# Point mutations in a nanobody designed against a MoaD/ThiS family protein

The target is a MoaD/ThiS family protein from a Dehalococcoidia bacterium.

Target sequence: MLNAACVDSEGLVEKNVKVKLPLLLRKFAGGQEVVEVAGYDITECLGNLTAQFPGLRRWLFTKQGEVATYVRLFINRRQASVDAELKDGDELLILIAVSGG

Starting nanobody, numbered sequentially along the chain: QVQLVESGGGSVQAGGSLRLSCAASGYTLSRLVIGWFRQAPGKEREGVAALRIPYERTYYADSVKGRFTVSLDNAKNTVYLQMNSLKPEDTALYYCAAMRIATGRYLDPGYYDYWGQGTQVTVSA

Predicted complex (target, then binder):
């Protein structure tokens, strides 16, 4: 069942996607590996994810509201931009690029 | 950081129209969600309309659908709220607000980071 709060005034239905979290971040989502989240595109999906799990916000977004540069995003195993449109049933994989720094 | 200035409020008879403006400074509107909120005396602040940039997707409260239209002028860094077929019930102080991270709660004032000072709209019978 789609989240009705995400339908815009033009009748576009937000997609329900499975978000797979990297191990480091699962503690901020109740220990869950996979969370179902609605969104039209990746950016909105991440916003909805962090609204549901506020502890993820500082890891995924800068203070300016941009997706942090160390975040890598994949739709169905293909790297995707933050503006990529989602389809129902897509799997969004979030990875954190760790530097030796 | 982001500063929002509303303008265009005033008095109008029922059935009339007004256009509110929300000019942003200190930040480009390219990725913000801009929301319009209103508060009548004795009532809670309520969401009226929102615009998600860059897709220009729009969201409206049921009470204003078909009468109000939100739009963007990128060159002027300004969002507009066109209010048509105004009713006395639309009388309120109208606020422009900005949300940095698009979250599917576009009419919920609790998700907005920056607020303007408000502009008064008065609709007489």
């Amino acid at each position: 069942m789609l989240n009705a709060a995400c339908v815009d005034s033009e009748g576009l239905v937000e997609k329900n996607v499975k978000v797979k979290l990297p191990l480091l971040l699962r503690k901020f989502a109740g220990g869950q590996e996979v969370v179902e989240v609605a969104g039209y595109d990746i950016t909105e999906c991440l916003g909805n994810l962090t609204a549901q799990f506020p502890g993820l916000r500082r890891w995924l977004f800068t203070k300016q509201g941009e997706v942090a540069t160390y975040v890598r995003l994949f739709i169905n195993r293909r790297q995707a931009s933050v503006d990529a449109e989602l389809k129902d049933g897509d799997e969004l994989l979030i990875l954190i690029a760790v530097s030796g720094g | 950081q982001v500063q929002l200035v509303e303008s265009g409020g005033g008095s109008v008879q029922a059935g009339g129209s007004l256009r509110l403006s929300c000019a942003a400074s200190g930040y480009t509107l390219s990725r913000l969600v801009i929301g319009w909120f209103r508060q009548a005396p004795g009532k809670e602040r309520e969401g009226v309309a929102a615009l998600r940039i860059p897709y220009e997707r729009t969201y409206y409260a049921d009470s204003v659908k078909g009468r109000f239209t939100v739009s963007l002028d990128n060159a002027k860094n300004t969002v507009y709220l066109q209010m048509n077929s105004l009713k006395p019930e639309d009388t309120a102080l109208y606020y422009c607000a900005a949300m940095r991270i698009a979250t599917g709660r576009y009419l919920d004032p609790g998700y907005y980071d920056y607020w303007g000072q408000g502009t008064q709209v008065t609709v007489s019978a």

All structures and binding outcomes here are predictions, with no experimental measurements behind them.

1. With arginine 52 mutated to glutamate, the nanobody is predicted to grip the target far less well. In the parent, here the starting design, this CDR2 arginine forms salt bridges with target Asp41 and Glu44. The mutant cannot be placed reliably on the target, probably because it brings a negative charge to an already acidic patch.

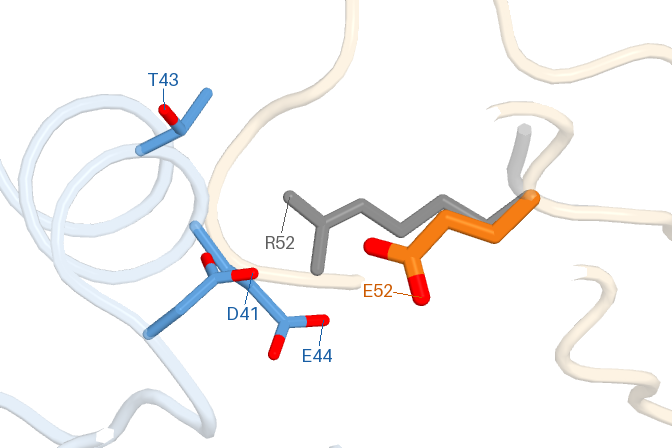
Arginine 52 (gray) to glutamate (orange), superimposed on the parent's pose, with target Asp41, Thr43 and Glu44 in blue. Each close-up shows one of several predicted models, with close polar atoms joined by dashes; only those that persist from model to model count as bonds in the text.

2. Alanine 102 to glycine amounts to a large downgrade in predicted binding. The CDR3 alanine only grazes target Thr43, Glu44, Gly47 and Asn48, yet the mutant has no well-defined binding mode. Glycine removes a methyl group and frees the backbone, which may make the loop's bound shape harder to hold.

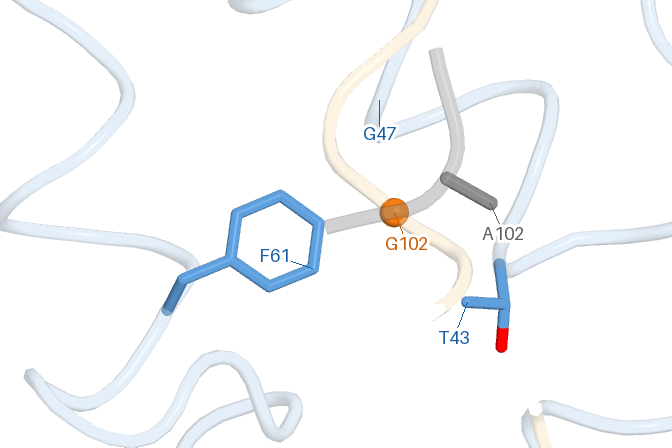
Alanine 102 to glycine, with target Thr43, Gly47 and Phe61.

3. Glycine 104 to lysine gives a binder likely on par with the parent. This CDR3 position keeps its backbone hydrogen bond to target Asn48, and in a shifted pose the lysine lies against target Glu14 and forms a salt bridge with it. The cost of ordering and desolvating a long, charged side chain may cancel that gain. The mutation is not kept.

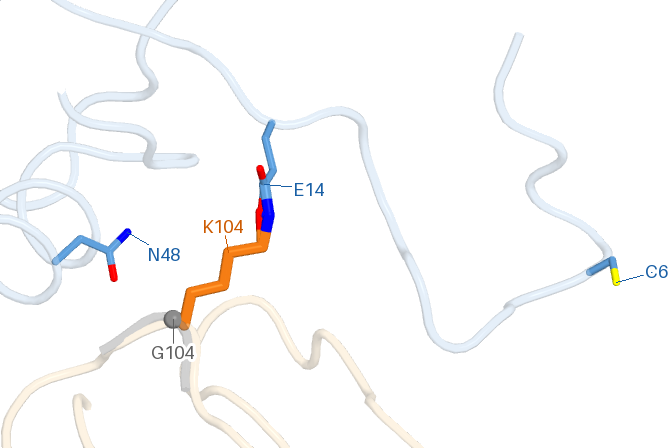
Glycine 104 to lysine, with target Cys6, Glu14 and Asn48.

4. With tyrosine 27 mutated to isoleucine, the modelled grip is about the same. The CDR1 tyrosine hydrogen-bonds to the backbone of target Gln64, whereas isoleucine makes no lasting contact, and binder Arg100 also stops packing against Gln64. These interactions appear to contribute little, and the parent stands.

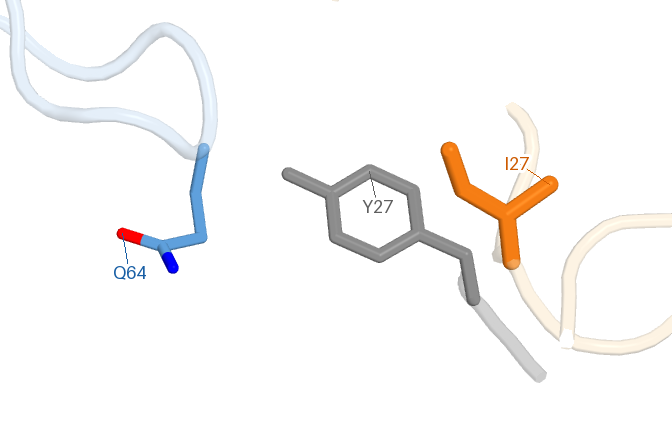
Tyrosine 27 to isoleucine, with target Gln64.

5. Arginine 100 to valine is a neutral mutation for predicted binding. This CDR3 residue loses its hydrogen bond to the backbone of target Lys63 but still rests against target Gln64. As the pose shifts, binder Arg57 gains a salt bridge to target Asp41, and binder Tyr55 moves its hydrogen bond from the backbone of target Asp83 to the side chain. Gains and losses may balance, and Arg100 stays.

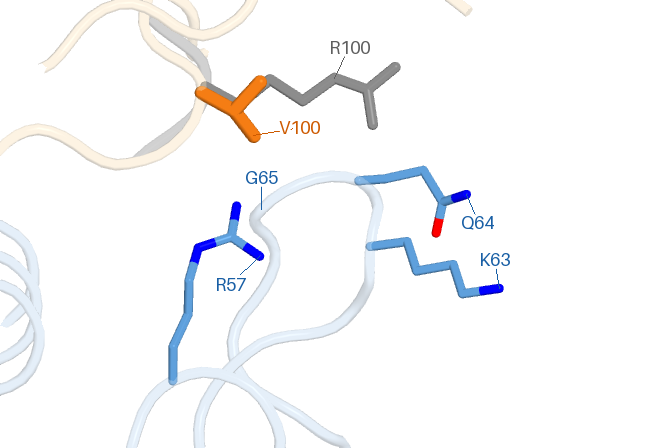
Arginine 100 to valine, with target Arg57, Lys63, Gln64 and Gly65.

6. Tyrosine 106 to methionine likely makes a poorer binder than the parent. The CDR3 tyrosine hydrogen-bonds to target Glu44, and no dependable pose emerges for the mutant. Methionine offers hydrophobic bulk but neither a rigid ring nor a hydroxyl to donate to the carboxylate, which plausibly explains the loss.

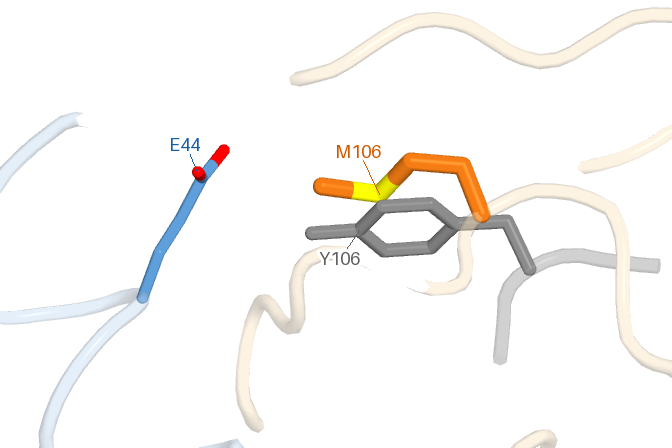
Tyrosine 106 to methionine, with target Glu44.

7. With tyrosine 106 mutated to valine, the nanobody is expected to hold the target far more weakly. The group that bonds to target Glu44 is again removed, and the complex is again uncertain. Short, branched valine would fill less of the tyrosine's space than methionine, suggesting that reach matters alongside hydrogen bonding.

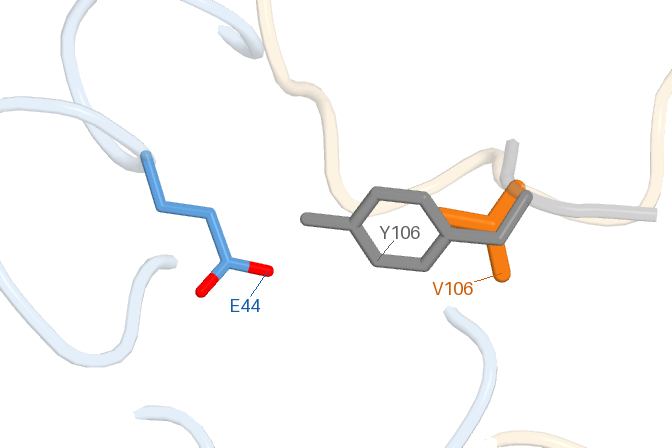
Tyrosine 106 to valine, with target Glu44.

8. Glycine 104 to serine is an upgrade to predicted binding. The backbone hydrogen bond to target Asn48 persists, while the new side chain hydrogen-bonds to target Glu14 and Asn48 and sits against Glu14. The pose adjusts, bringing binder Tyr55 against target Asp83 and binder Tyr106 against target Glu44. A compact hydroxyl seems to suit this polar site better than lysine, engaging two partners with little flexibility to lose. Ser104 is carried forward in the new parent.

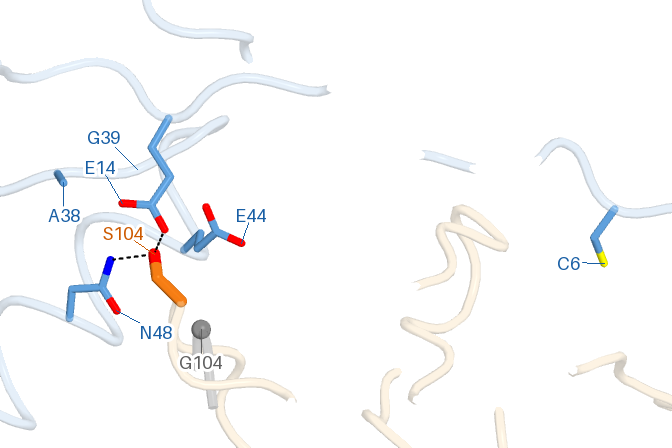
Glycine 104 to serine, with target Cys6, Glu14, Ala38, Gly39, Glu44 and Asn48.

9. Arginine 52 to tyrosine yields a binder expected to be poorer than the Ser104 parent. Salt bridges to target Asp41 and Glu44 give way to a hydrogen bond and packing with Asp41 alone. Elsewhere, binder Tyr55 moves its packing from target Asp83 to Glu85, binder Arg57 and Tyr59 pick up target Asp8, and binder Lys65 loses a salt bridge to target Glu10. The new contacts apparently cannot replace arginine's pairing with the two acids.

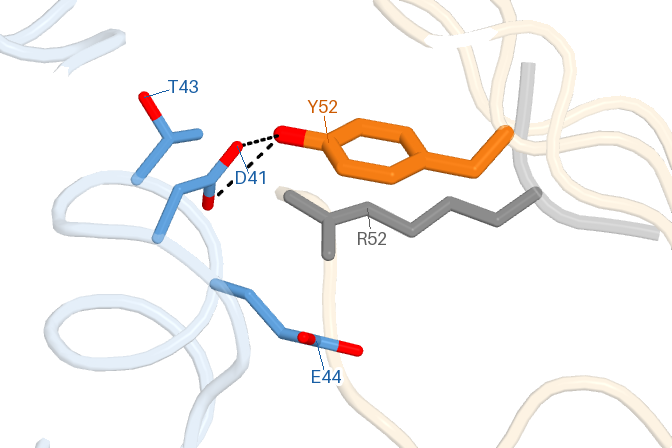
Arginine 52 to tyrosine, with target Asp41, Thr43 and Glu44.

10. With aspartate 113 mutated to isoleucine, the computed grip is far worse. This CDR3 aspartate makes only marginal contact with target Arg57, yet the mutant finds no convincing pose. Direct contacts do not explain so large an effect. The aspartate may support the loop's shape or attract the arginine from a distance.

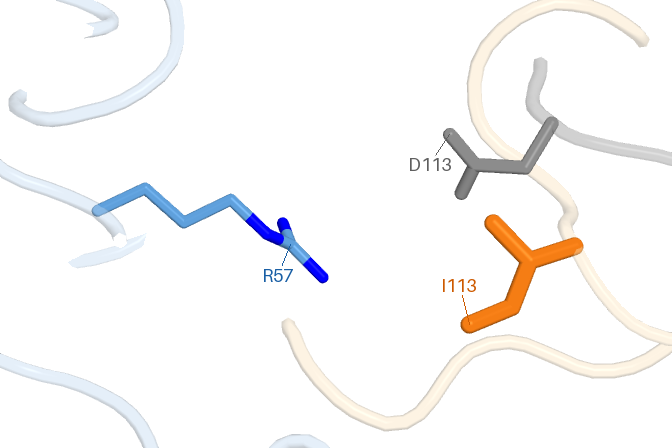
Aspartate 113 to isoleucine, with target Arg57.

11. Arginine 52 to lysine counts as a downgrade in modelled binding. Lysine preserves the salt bridges to target Asp41 and Glu44, while binder Tyr59 gains packing against target Asp8 and binder Lys65 loses its salt bridge to target Glu10. Positive charge alone therefore seems insufficient. Arginine's longer reach and flat guanidinium group may meet the acids with better geometry.

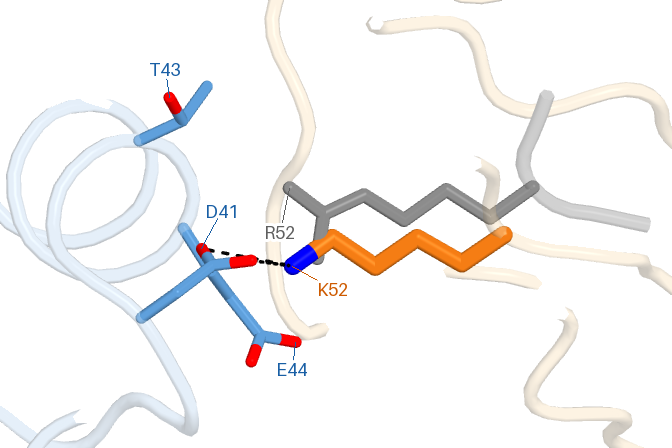
Arginine 52 to lysine, with target Asp41, Thr43 and Glu44.

12. Isoleucine 101 to aspartate likely makes a far poorer binder than the parent. The CDR3 isoleucine nestles against target Arg57, Phe61 and Gly65, whereas the mutant cannot be positioned with confidence. Despite the nearby arginine, this site appears to need a nonpolar side chain, since burying a carboxylate against a phenyl ring is costly.

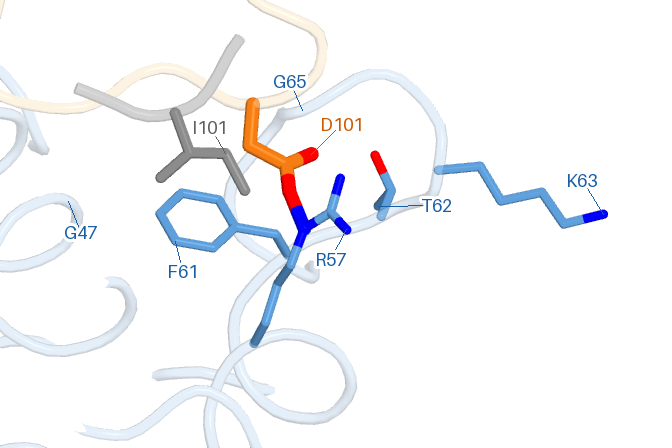
Isoleucine 101 to aspartate, with target Gly47, Arg57, Phe61, Thr62, Lys63 and Gly65.

13. With arginine 52 mutated to methionine, the nanobody is predicted to grip less well. Methionine forms neither salt bridge and only brushes target Glu44. In the altered pose, binder Arg31 pairs with target Asp41, but binder Tyr55, Thr58 and Tyr106 lose interactions with target Asp83, Ser9 and Glu44, respectively. A long chain without the guanidinium group seems unable to anchor this region.

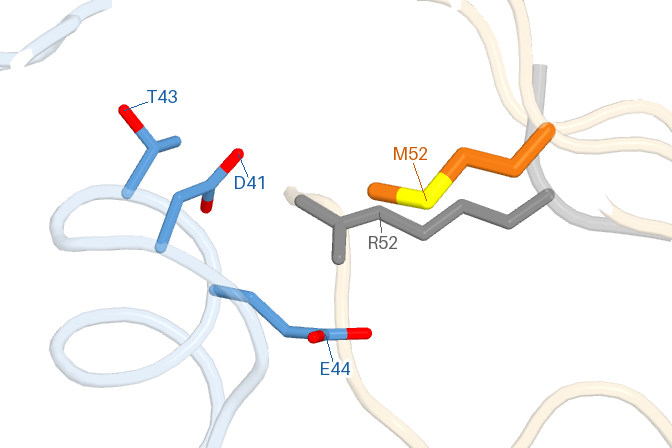
Arginine 52 to methionine, with target Asp41, Thr43 and Glu44.

14. Alanine 102 to lysine represents a large downgrade in expected binding. The alanine lightly touches target Thr43, Glu44, Gly47 and Asn48, and no reliable complex is obtained with lysine. The position probably lies too close to this target helix to accommodate a long, charged side chain, even with an acid nearby.

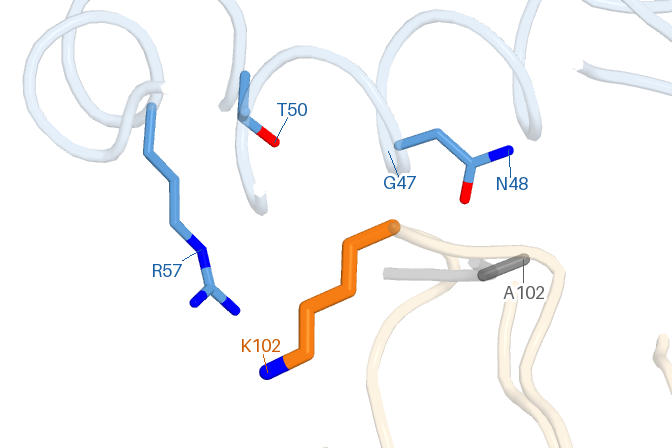
Alanine 102 to lysine, superimposed on the parent's pose, with target Gly47, Asn48, Thr50 and Arg57.

15. Tyrosine 55 to tryptophan gives a binder predicted to be on par with the parent. The CDR2 tyrosine both packs against and hydrogen-bonds to target Asp83, while tryptophan keeps only the packing. Either that hydrogen bond is worth little or the larger ring makes up for it. Tyr55 is retained.

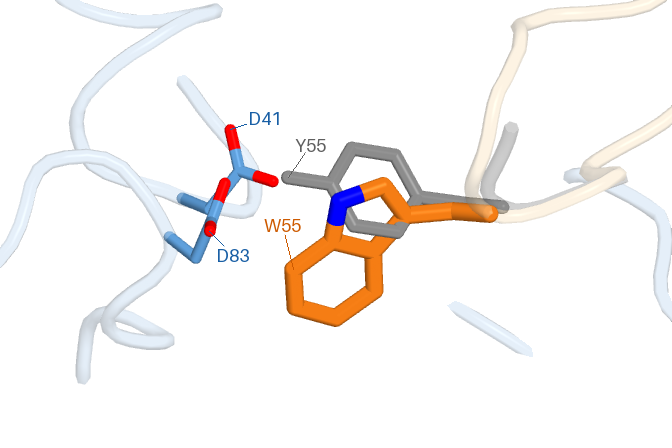
Tyrosine 55 to tryptophan, with target Asp41 and Asp83.

16. With threonine 58 mutated to proline, the modelled grip improves. This CDR2 position exchanges a backbone hydrogen bond to target Ser9 for a main-chain pairing with target Gly11. In the shifted pose, binder Arg52 and Tyr55 pack against target Leu12. Tyr55 also gives up its packing against target Asp83 and replaces binder Arg57 against target Tyr40. Proline's restricted backbone may set CDR2 in a shape that fits this target loop. Pro58 joins Ser104 in the parent.

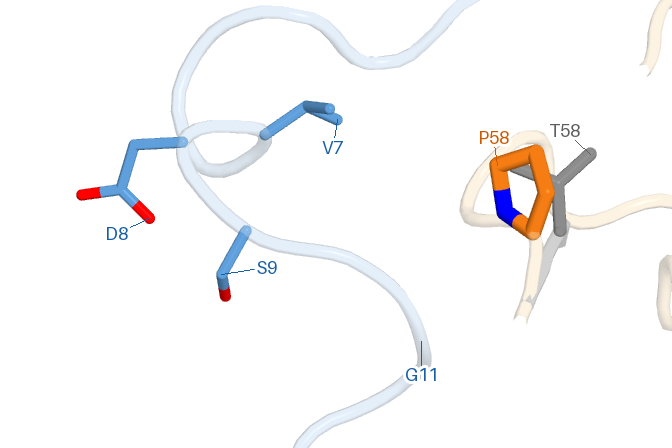
Threonine 58 to proline, with target Val7, Asp8, Ser9 and Gly11.

17. Isoleucine 101 to valine is a downgrade to computed binding. In this parent, isoleucine lies against target Phe61 and Gly65. Valine touches both as well as target Arg57, and binder Arg52 regains a salt bridge to target Glu44, so the contacts do not account for the decline. Being one carbon smaller, valine may fill the site less completely.

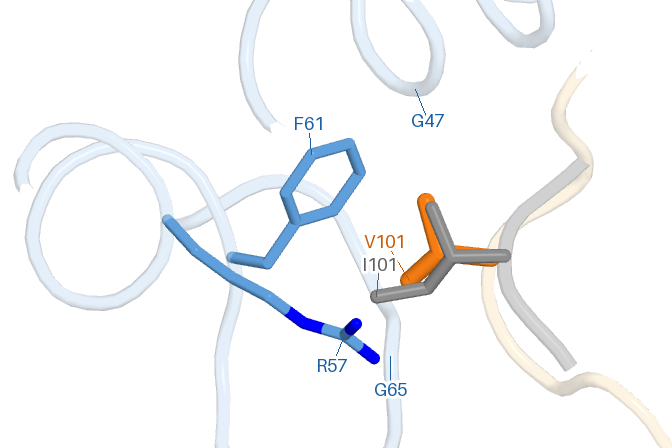
Isoleucine 101 to valine, with target Gly47, Arg57, Phe61 and Gly65.

18. Alanine 102 to proline likely makes a better binder than the parent. Where alanine skims target Thr43, Glu44 and Gly47, the proline ring packs against Thr43 and Glu44, although binder Arg52 loses its packing against target Leu12. Proline plausibly adds compact surface while stiffening CDR3, consistent with the losses predicted for flexible glycine and long lysine. Pro102 is kept.

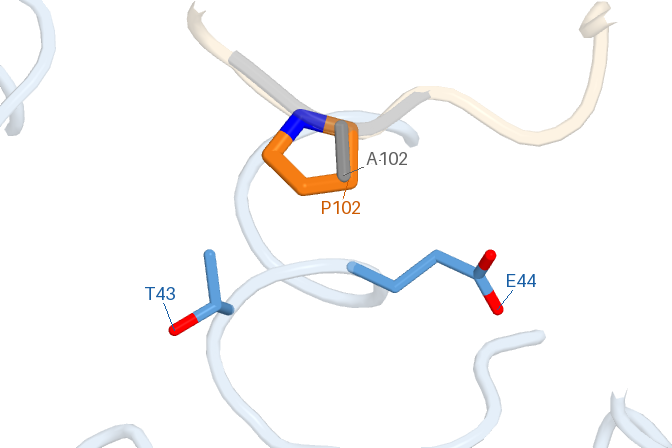
Alanine 102 to proline, with target Thr43 and Glu44.

The best design across these rounds combines glycine 104 to serine, threonine 58 to proline and alanine 102 to proline. It is predicted to bind far better than the starting nanobody, and its interface is modelled with confidence.

Final sequence: QVQLVESGGGSVQAGGSLRLSCAASGYTLSRLVIGWFRQAPGKEREGVAALRIPYERPYYADSVKGRFTVSLDNAKNTVYLQMNSLKPEDTALYYCAAMRIPTSRYLDPGYYDYWGQGTQVTVSA

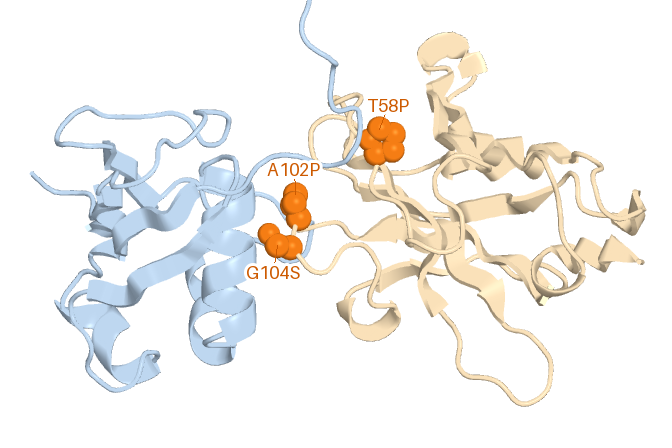
The final complex, with the target in pale blue, the binder in pale orange and the side chains that differ from the start as orange spheres.

Against this target, the predictions favor a CDR3 that fits closely along the helix bearing target Thr43 to Asn48 and reaches target Phe61. Binder position 101 does best with a nonpolar side chain of isoleucine's size, and position 102 with compact, rigid proline. Position 104 benefits from a small hydroxyl that bonds to target Glu14 and Asn48, and position 106 from a tyrosine that reaches target Glu44. Binder Asp113 is worth preserving despite its slight contact.

In CDR2, the predictions favor arginine at 52 facing target Asp41, an aromatic ring at 55, and proline at 58 with its backbone paired to target Gly11. Binder Arg57, Tyr59, Tyr60 and Lys65 extend the interface along target Glu10 to Leu12, binder Arg31 pairs with target Glu66, and binder Thr103 rests on the helix, although no round tests these residues. Binder positions 27 and 100 appear more tolerant.

The predictions disfavor acidic residues at binder positions 52 or 101, glycine or a long charged chain at 102, and loss of the tyrosine at 106. Even conservative replacements, lysine at 52 and valine at 101, reduce predicted binding, which suggests that side-chain shape matters here as well as charge and hydrophobicity.